Mutating an antibody Fv against an Acinetobacter DUF7668 protein

The starting design was an antibody Fv that sat over the C-terminal end of its target, a DUF7668 domain-containing protein from Acinetobacter.

Target sequence: MITDVPVVYDKETASQVPTVWRETLIRIVEAFKNNDLSAISRIEGVQNIELEHLQEIAENITDYGETLVSLPDETWKTSQALWMGFCWDVILDLFTEREGRSDLILSIRVFETDGVFDYSIQDIYVP

Starting design: VH: EVQLVQSGAEVKKPGSSVKVSCKASGYRFSKYKLSWVRQAPGQGLEWMGEIKPKYGYAYYAQKFQGRVTITADESTSTAYMELSSLRSEDTAVYYCARPGRRFTSVLMYWGQGTLVTVSS VL: NFMLTQPHSVSESPGKTVTISCTRSSGIFRFKRAQWYQQRPGSAPTTVIYRKGKFDSGVPDRFSGSIDSSSNSASLTISGLKTEDEADYYCQSLILFFRPVVFGGGTKLTVL

Structure prediction before any mutation:
Amino acid sequence: MITDVPVVYDKETASQVPTVWRETLIRIVEAFKNNDLSAISRIEGVQNIELEHLQEIAENITDYGETLVSLPDETWKTSQALWMGFCWDVILDLFTEREGRSDLILSIRVFETDGVFDYSIQDIYVP
Amino acid sequence: EVQLVQSGAEVKKPGSSVKVSCKASGYRFSKYKLSWVRQAPGQGLEWMGEIKPKYGYAYYAQKFQGRVTITADESTSTAYMELSSLRSEDTAVYYCARPGRRFTSVLMYWGQGTLVTVSS
Amino acid sequence: NFMLTQPHSVSESPGKTVTISCTRSSGIFRFKRAQWYQQRPGSAPTTVIYRKGKFDSGVPDRFSGSIDSSSNSASLTISGLKTEDEADYYCQSLILFFRPVVFGGGTKLTVL
């Protein structure tokens, strides 16, 4: 059962990923899972990202050699967000068919302007 | 072929600064971060910090915060590490290193190392 | 902040198997594999990576890595020891948000 997780402004301690961001993050992962990079530009709140960068991210997934699955509720138990003073760094655990939780993470920065959130895709990779 | 070629060995007095260069070739300099790692004689590896040249943004290990400055010059494909207020404990071999394509924490390509000796 | 603790030295005979441990003092190893480096005297470190599927170039199959969450430790196992394996070995872990890379203290492997 997923409970409401608030947005946290604590530079010292990582928190669970706020509930308000989760739908957007799910849609981002779904786009990469389906290798539908053009879908990224249609997700409300996601900042522009160069096609070359999206292609590099997709190549990282291919090089990893496993098949992504849709984000399960389990990801919210281990994924984290940290307030950096001007944005949040978000580390989202990705899941694959064979592994469940994989070594891959999605790295996102989240910005707030007048109560509205914007999402900047950084990378999908093995840290 | 990826190569990282560092500047030559240096002998410095305590209280001075050293600036070590790392010239990169064989890849697009702006696409990969560069890390600096040092190794005192007979000691282990110690991560100092890193920079992603495209953004010019550096991150430093807490131990070195305030004493180290890492920079990059995209026009020459060269990164620099400057360590100030040198002490004898800073005597070490200083390496620059670049991650591989797929694993960002794994330092796949290393420079030859630059020995910095701090003595009175 | 955390520390990675390794034994100072290990030794074993050619042809045998050795395991080098790496224990994390706080927090967990988040990933299925720790990163390991090999360093021979007078040389820069080289990667010893155990990856899913294929290894990166130059890493023999006899090198393998594992993580034991119950002891919060990583292990590098080298089977069929050769004299060329004699080197210092460093484990590595990281803190995801603050981006510092942490190395273990190093283990000198002697092949006798």
């Amino acid at each position: 059962m997923i409970t409401d997780v608030p947005v946290v402004y604590d530079k010292e301690t990582a928190s669970q990923v706020p509930t308000v961001w989760r739908e957007t993050l799910i849609r981002i992962v779904e786009a990469f899972k389906n290798n539908d990079l053009s879908a990224i530009s249609r997700i409300e709140g996601v900042q522009n990202i160069e096609l070359e960068h999206l292609q590099e991210i997709a190549e990282n997934i291919t090089d990893y050699g496993e098949t992504l699955v849709s984000l399960p509720d389990e990801t919210w138990k281990t994924s984290q967000a940290l307030w950096m003073g001007f944005c949040w760094d978000v580390i989202l655990d990705l899941f694959t068919e064979r592994e469940g939780r994989s070594d891959l993470i999605l790295s996102i920065r989240v910005f707030e302007t007048d109560g509205v959130f914007d999402y900047s895709i950084q990378d999908i990779y093995v840290p | 072929e990826v190569q990282l070629v560092q500047s030559g060995a240096e002998v410095k007095k305590p209280g001075s600064s050293v600036k070590v260069s790392c010239k990169a070739s064989g890849y697009r300099f702006s696409k990969y971060k560069l890390s600096w790692v040092r190794q005192a004689p007979g000691q282990g590896l110690e991560w100092m910090g890193e920079i992603k040249p495209k953004y010019g943004y550096a991150y430093y290990a807490q131990k070195f915060q305030g004493r180290v400055t890492i920079t990059a010059d995209e026009s020459t494909s060269t990164a620099y590490m400057e360590l100030s207020s040198l002490r004898s404990e800073d005597t070490a071999v200083y390496y620059c290193a670049r991650p591989g394509r797929r694993f960002t924490s794994v330092l796949m390509y290393w420079g030859q190392g630059t020995l910095v000796t701090v003595s009175s | 902040n955390f520390m990675l603790t390794q034994p100072h030295s290990v030794s074993e005979s050619p042809g045998k198997t050795v395991t080098i441990s790496c224990t994390r003092s706080s927090g967990i190893f988040r990933f299925k594999r720790a990163q390991w480096y090999q360093q021979r005297p007078g040389s820069a470190p080289t990667t010893v990576i155990y990856r899913k599927g294929k290894f990166d170039s130059g890493v023999p199959d006899r090198f393998s890595g594992s993580i034991d969450s119950s002891s919060n430790s990583a292990s590098l196992t080298i089977s069929g020891l050769k004299t060329e394996d004699e080197a210092d070995y460093y484990c590595q872990s990281l803190i995801l948000f603050f981006r510092p890379v942490v190395f273990g203290g190093g283990t000198k492997l002697t092949v006798l």

All structures and effects here are a model's predictions, plausible but never measured. Numbering is sequential along each chain. Binder residues carry a VH or VL label, and unlabelled residues belong to the target.

CDR-H3 lay along the target's Tyr125, Val126 and Pro127. CDR-L3 placed VL Phe97 on a largely nonpolar patch around Leu82 and Ile91, while basic residues in CDR-L1 faced Asp93 and Asp103. Each variant was made from, and compared with, the best design so far, called the parent sequence.

The first variant changed VL lysine 32 to threonine and VL leucine 96 to proline. The lysine had hydrogen-bonded to Asp103 and the backbone of Glu99 and Arg101, and the leucine had rested on Ile91 and Pro127. The pair was predicted to diminish binding. No reliable pose emerged, though proline may have distorted CDR-L3.

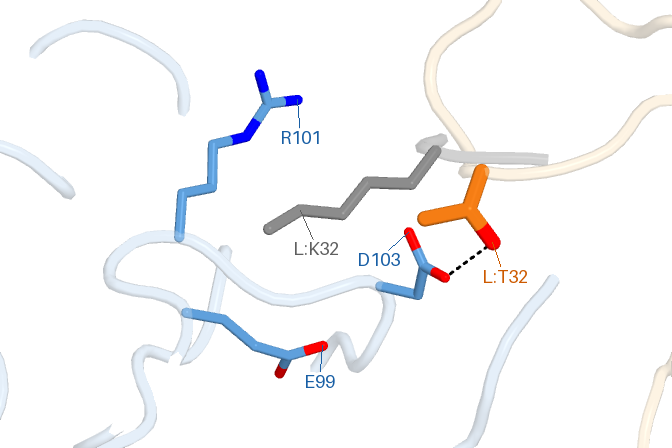
VL lysine 32 to threonine, with the old side chain gray, the new one orange, and target Glu99, Arg101 and Asp103 blue. Only one of the repeated predictions is pictured each time, with dashes for its possible hydrogen bonds; the text counts only contacts that most of the models share.

Next came VH serine 105 to methionine, VL arginine 30 to serine, VL phenylalanine 31 to lysine and VL phenylalanine 97 to threonine. The original residues had reached Pro127, Asp93, Asp103 and the Leu82 patch. This set was computed to be unfavorable, and its placement was uncertain. Removing the aromatic rings plausibly cost nonpolar packing.

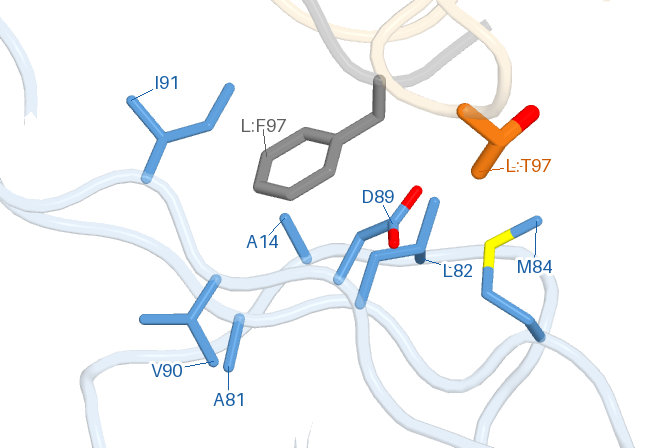
VL phenylalanine 97 to threonine beside target Ala81, Leu82 and Ile91.

Another variant paired VH phenylalanine 103 to isoleucine with VL lysine 52 to asparagine. The ring had touched Val126, while the lysine had no lasting partner. Predicted binding was about the same. In a shifted pose, the isoleucine met Asn60, Tyr64 and Val126, and the asparagine hydrogen-bonded to Asp103. VH Thr104 and VH Ser105 let go of the target's tail, perhaps cancelling the gains. The parent sequence stayed.

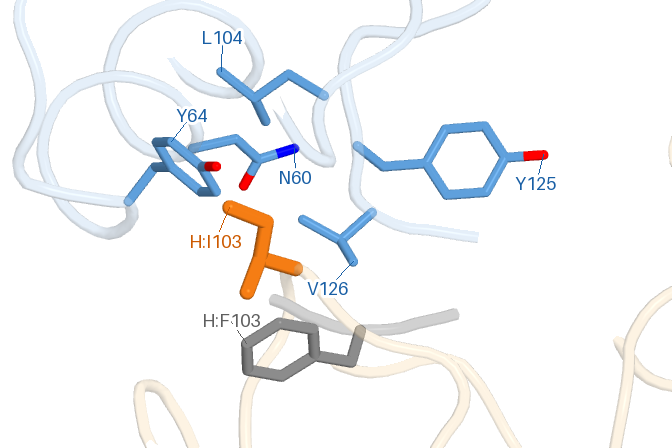
VH phenylalanine 103 to isoleucine near target Asn60, Tyr64 and Val126.

VH tyrosine 59 to glutamine came with VL arginine 30 to isoleucine. The tyrosine had grazed Arg109, and the arginine had formed a salt bridge with Asp93 while lying near the target's Arg101. The mutations were computed to be neutral and were not kept. The pose shifted, neither new residue held a contact, and VL Lys32 lost its bonds to Glu99 and Arg101. Relief of charge repulsion may have offset the losses.

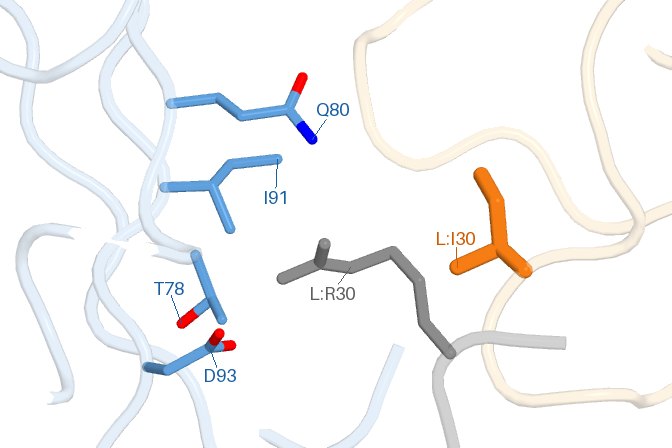
VL arginine 30 to isoleucine near target Gln80, Ile91 and Asp93.

The following variant combined VH arginine 28 to threonine, VL phenylalanine 31 to isoleucine, VL lysine 32 to threonine and VL arginine 33 to histidine. The VH arginine had paired with Glu52, and the VL residues had all contacted Asp103. The model predicted diminished binding and could not place the Fv reliably. Stripping positive charge from beside an acidic surface was one possible cause.

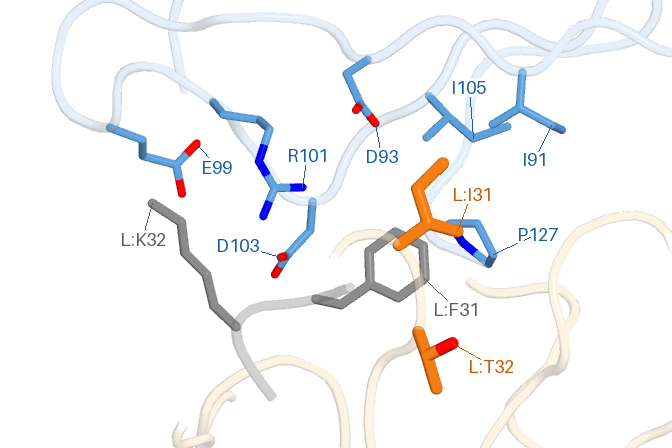
VL lysine 32 to threonine and VL phenylalanine 31 to isoleucine, overlaid on the parent's pose near target Glu99, Asp103 and Pro127.

VH lysine chemistry was sampled next, with VH arginine 101 to lysine alongside VL lysine 52 to asparagine. Only the arginine had held a steady contact, a salt bridge to Asp63. Computed binding hardly moved, so the parent sequence remained. The new lysine only brushed Asp63 and the asparagine found no partner, suggesting that this bridge contributed little here.

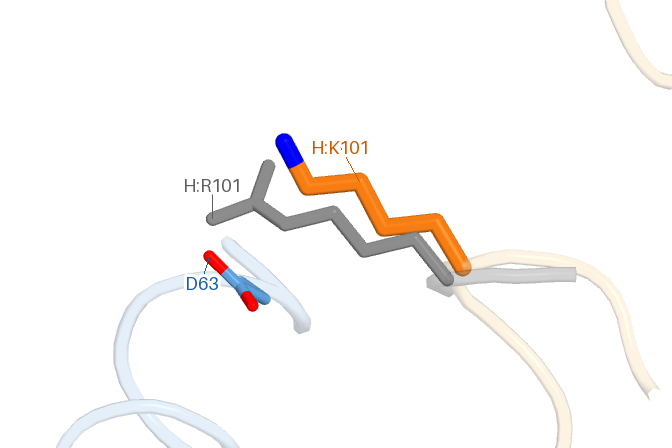
VH arginine 101 to lysine beside target Asp63, with the old binder overlaid on the new pose.

VH arginine 101 to lysine then joined VH tyrosine 57 to threonine, VL arginine 30 to glycine and VL lysine 32 to threonine. The tyrosine had lacked a stable contact, whereas the others had engaged Asp63, Asp93 and the Asp103 loop. The combination was computed to be unfavorable. Without a trustworthy pose the cause was unclear, although the VL threonine had appeared in earlier setbacks.

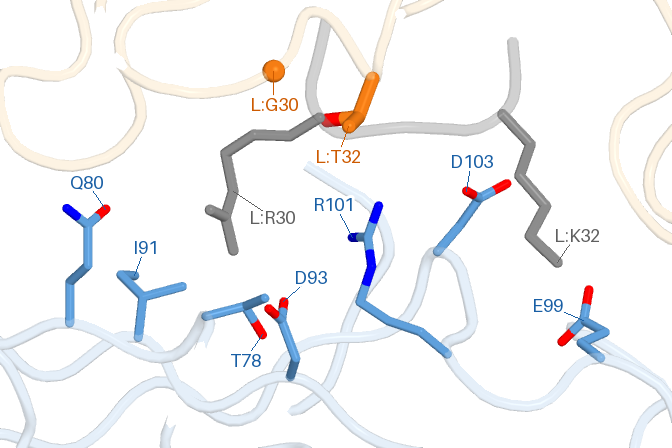
VL arginine 30 to glycine and VL lysine 32 to threonine, overlaid on the parent's pose near target Asp93, Glu99 and Asp103.

VH serine 105 to tyrosine and VL arginine 30 to tyrosine replaced residues that had bonded to the Pro127 backbone and Asp93, respectively. Together they were predicted to diminish binding. There was no dependable structure to show which ring, if either, fitted poorly.

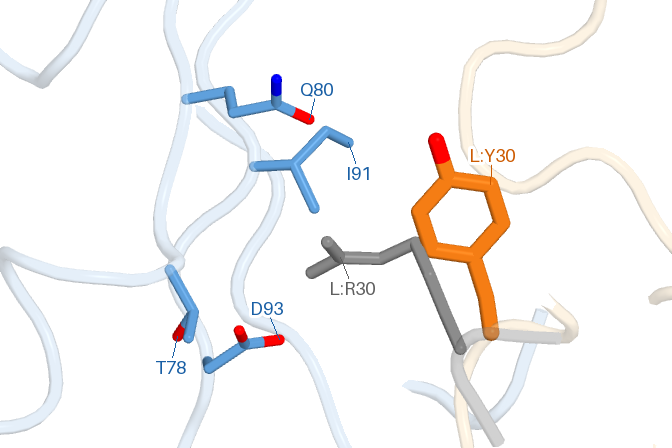
VL arginine 30 to tyrosine, overlaid on the parent's pose near target Thr78, Gln80 and Asp93.

Within CDR-H3, VH arginine 102 to valine accompanied VH phenylalanine 103 to isoleucine. The old side chains had leaned on Asp63 and Val126, respectively. This variant was predicted to boost binding and became the parent sequence. The valine packed against Asn60 and made a main-chain hydrogen bond with Val126, which the isoleucine still touched. Beta-branched residues favor extended backbones, which may have helped the loop pair with the target's tail.

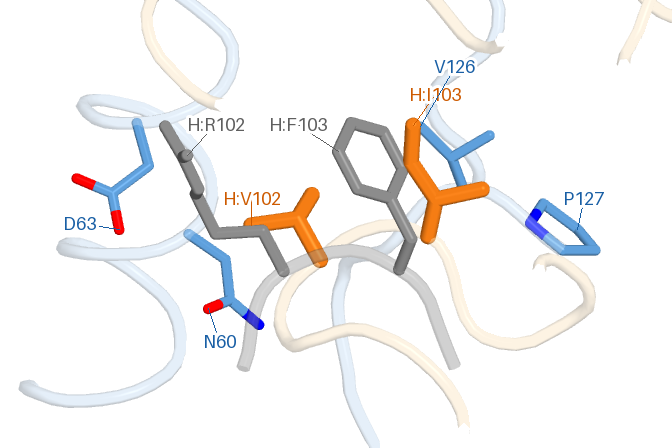
VH arginine 102 to valine and VH phenylalanine 103 to isoleucine near target Asn60, Asp63 and Val126.

On that background came VH valine 102 to asparagine, VL arginine 51 to isoleucine, VL glycine 53 to lysine and VL leucine 96 to valine. The old valine had engaged Asn60 and Val126, the arginine Tyr64, and the leucine Ile91 and Pro127; the glycine had no steady partner. The result was computed to be unfavorable. The asparagine lay against Asp63, the isoleucine met Asp103 and Val126, the lysine stayed free and the new valine kept only Ile91. Lost hydrogen bonds to the Val126 and Tyr64 backbones may have contributed.

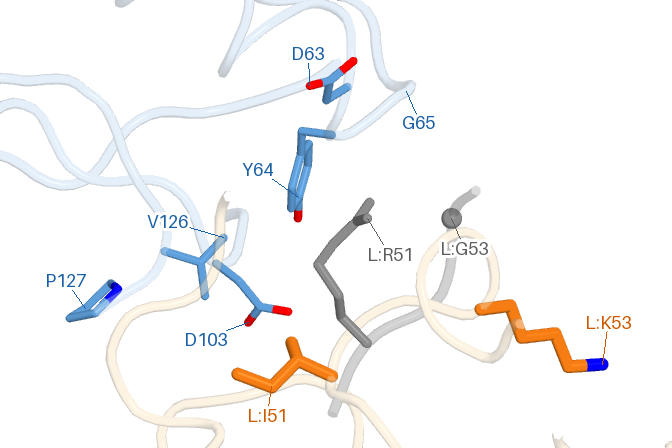
VL arginine 51 to isoleucine and VL glycine 53 to lysine near target Tyr64, Asp103 and Val126.

VH arginine 101 to histidine and VL arginine 30 to lysine altered residues then salt-bridged to Glu59 and Asp93. Diminished binding was predicted. The Fv adopted a different pose, with the histidine against Asp63 and the lysine's backbone bonded to Gln80. Neither bridge survived, but the rearrangement made blame hard to assign.

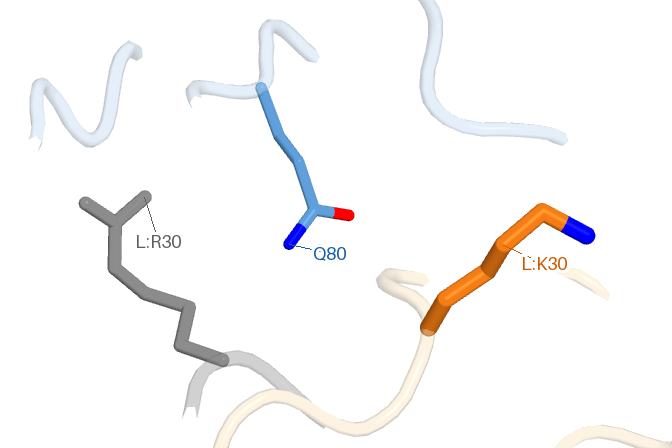
VL arginine 30 to lysine beside target Gln80, with the old binder overlaid on the new pose.

The next set was VH arginine 101 to lysine, VH threonine 104 to arginine, VH serine 105 to tyrosine and VL phenylalanine 55 to glycine. In order, these had contacted Glu59, Tyr125 and Val126, Pro127, and Asp63. The set was computed to be favorable and was carried forward whole. VH Lys101 bonded to Asn60 and Asp63, VH Arg104 added a salt bridge to Asp123 while still holding the tail, and VH Tyr105 covered Pro127. The glycine made no steady contact. Better charge pairing and ring-on-proline packing likely helped, though no mutation was isolated.

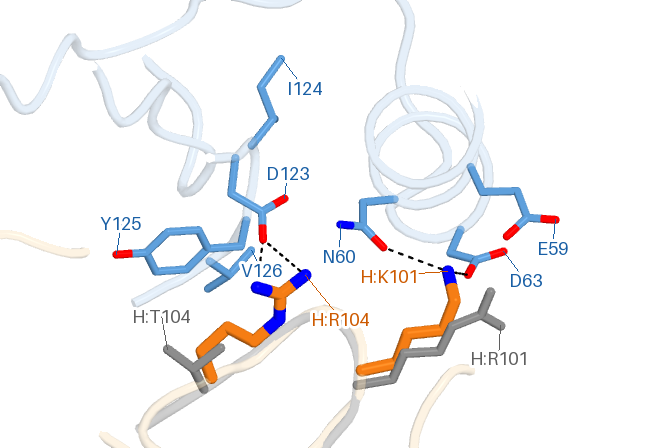
VH threonine 104 to arginine and VH arginine 101 to lysine near target Asn60, Asp63, Asp123 and Tyr125.

VH arginine 104 to lysine was then coupled with VL lysine 32 to threonine. The arginine had held Asp123 and the tail, and the lysine the loop from Glu99 to Asp103. These mutations were predicted to diminish binding. VH Lys104 kept the arginine's contacts, whereas the threonine bonded only to Asp103. That cast suspicion on the threonine again, although it was never tested alone.

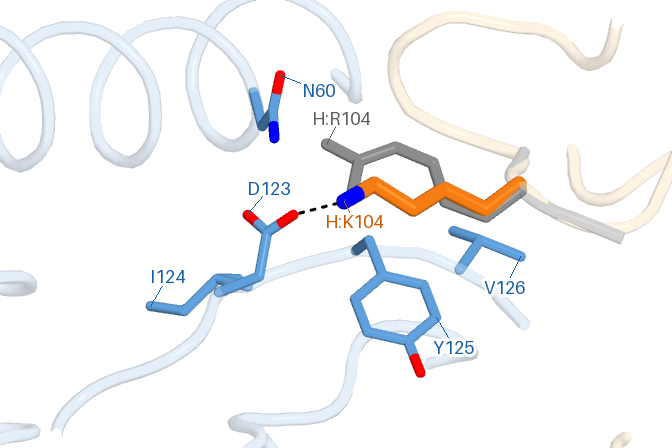
VH arginine 104 to lysine beside target Asp123, Tyr125 and Val126.

VH isoleucine 103 to phenylalanine, a reversion, came with VL arginine 30 to histidine. The isoleucine had touched Val126, and the arginine had bonded to Thr78, Asp93 and the like-charged Arg101. The model predicted a boost in binding, making this the parent sequence. The phenylalanine spanned Tyr64 and Val126, VH Val102 also reached Tyr64, and the histidine merely skimmed Gln80 and Arg101. Fuller packing, reduced repulsion or both could have been responsible.

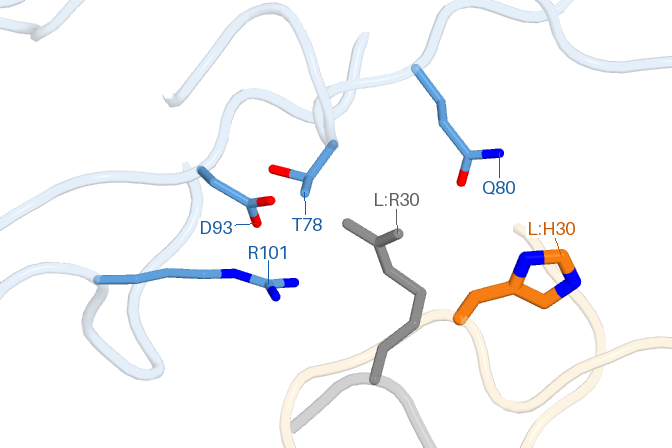
VL arginine 30 to histidine near target Thr78, Gln80, Asp93 and Arg101.

VH phenylalanine 103 to isoleucine was tried again, now with VH arginine 104 to histidine. The ring had covered Tyr64 and Val126, and the arginine had engaged Asp123 and the tail. This was computed to be strongly unfavorable. Both new residues held the tail, but their links to Tyr64 and Asp123 were gone, as was the VL Arg33 bridge to Asp103. Those losses probably added up.

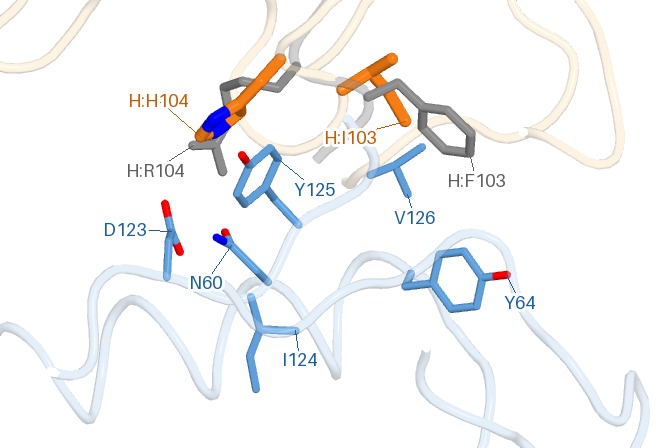
VH arginine 104 to histidine and VH phenylalanine 103 to isoleucine near target Tyr64, Asp123 and Val126.

VH phenylalanine 103 to methionine was paired with VL leucine 96 to serine. The ring had lain on Tyr64 and Val126, while the leucine by now only grazed Ala14 and Gln80. Binding was predicted to diminish sharply. The pose shifted, the methionine touched only Val126, and the serine hydrogen-bonded to Arg109. VL Arg51 also lost its bond to the Tyr64 backbone, so a disturbed fit there was a plausible cause, despite a new Tyr64 contact from VL Lys54.

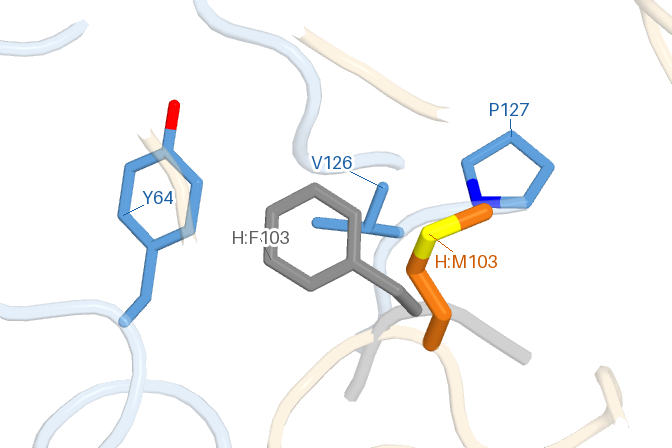
VH phenylalanine 103 to methionine near target Tyr64, Val126 and Pro127.

The best design overall carried VH Lys101, VH Val102, VH Arg104, VH Tyr105, VL His30 and VL Gly55, with VH Phe103 restored. Its interface was modelled confidently, and it was predicted to bind far better than the start.

Final design: VH: EVQLVQSGAEVKKPGSSVKVSCKASGYRFSKYKLSWVRQAPGQGLEWMGEIKPKYGYAYYAQKFQGRVTITADESTSTAYMELSSLRSEDTAVYYCARPGKVFRYVLMYWGQGTLVTVSS VL: NFMLTQPHSVSESPGKTVTISCTRSSGIFHFKRAQWYQQRPGSAPTTVIYRKGKGDSGVPDRFSGSIDSSSNSASLTISGLKTEDEADYYCQSLILFFRPVVFGGGTKLTVL

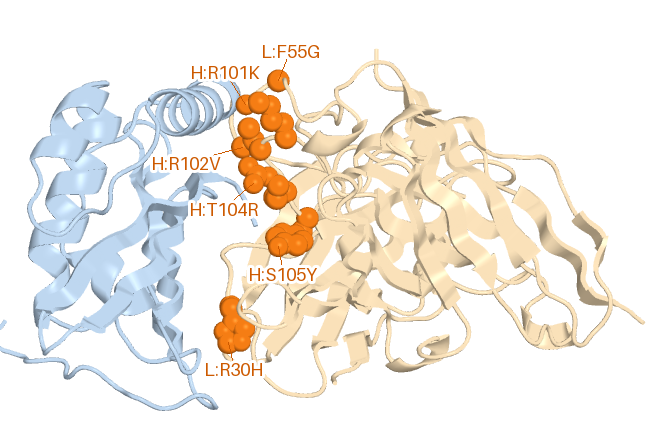
The whole final complex, with the target pale blue, the binder pale orange and side chains that differ from the start as orange spheres.

The predictions favored a CDR-H3 that paired its backbone with Val126 and filled the space beside Tyr64, using a small branched residue at VH 102 and an aromatic ring at VH 103. Around these, they favored lysine at VH 101 facing Asp63, arginine at VH 104 reaching Asp123, and tyrosine at VH 105 over Pro127. In VL, the preferred design kept aromatics at 31, 97 and 98 for Pro127 and the Leu82 and Ile91 patch, basic residues at 32 and 33 for the Asp103 loop, and arginine at 51 for Tyr64. The salt bridge from VL 30 appeared dispensable. Because mutations always came in groups, the warnings are tentative, but the predictions argued against threonine at VL 32, smaller residues at VL 96, and giving up the ring at VH 103 or the charge at VH 104 once they had engaged Tyr64 and Asp123.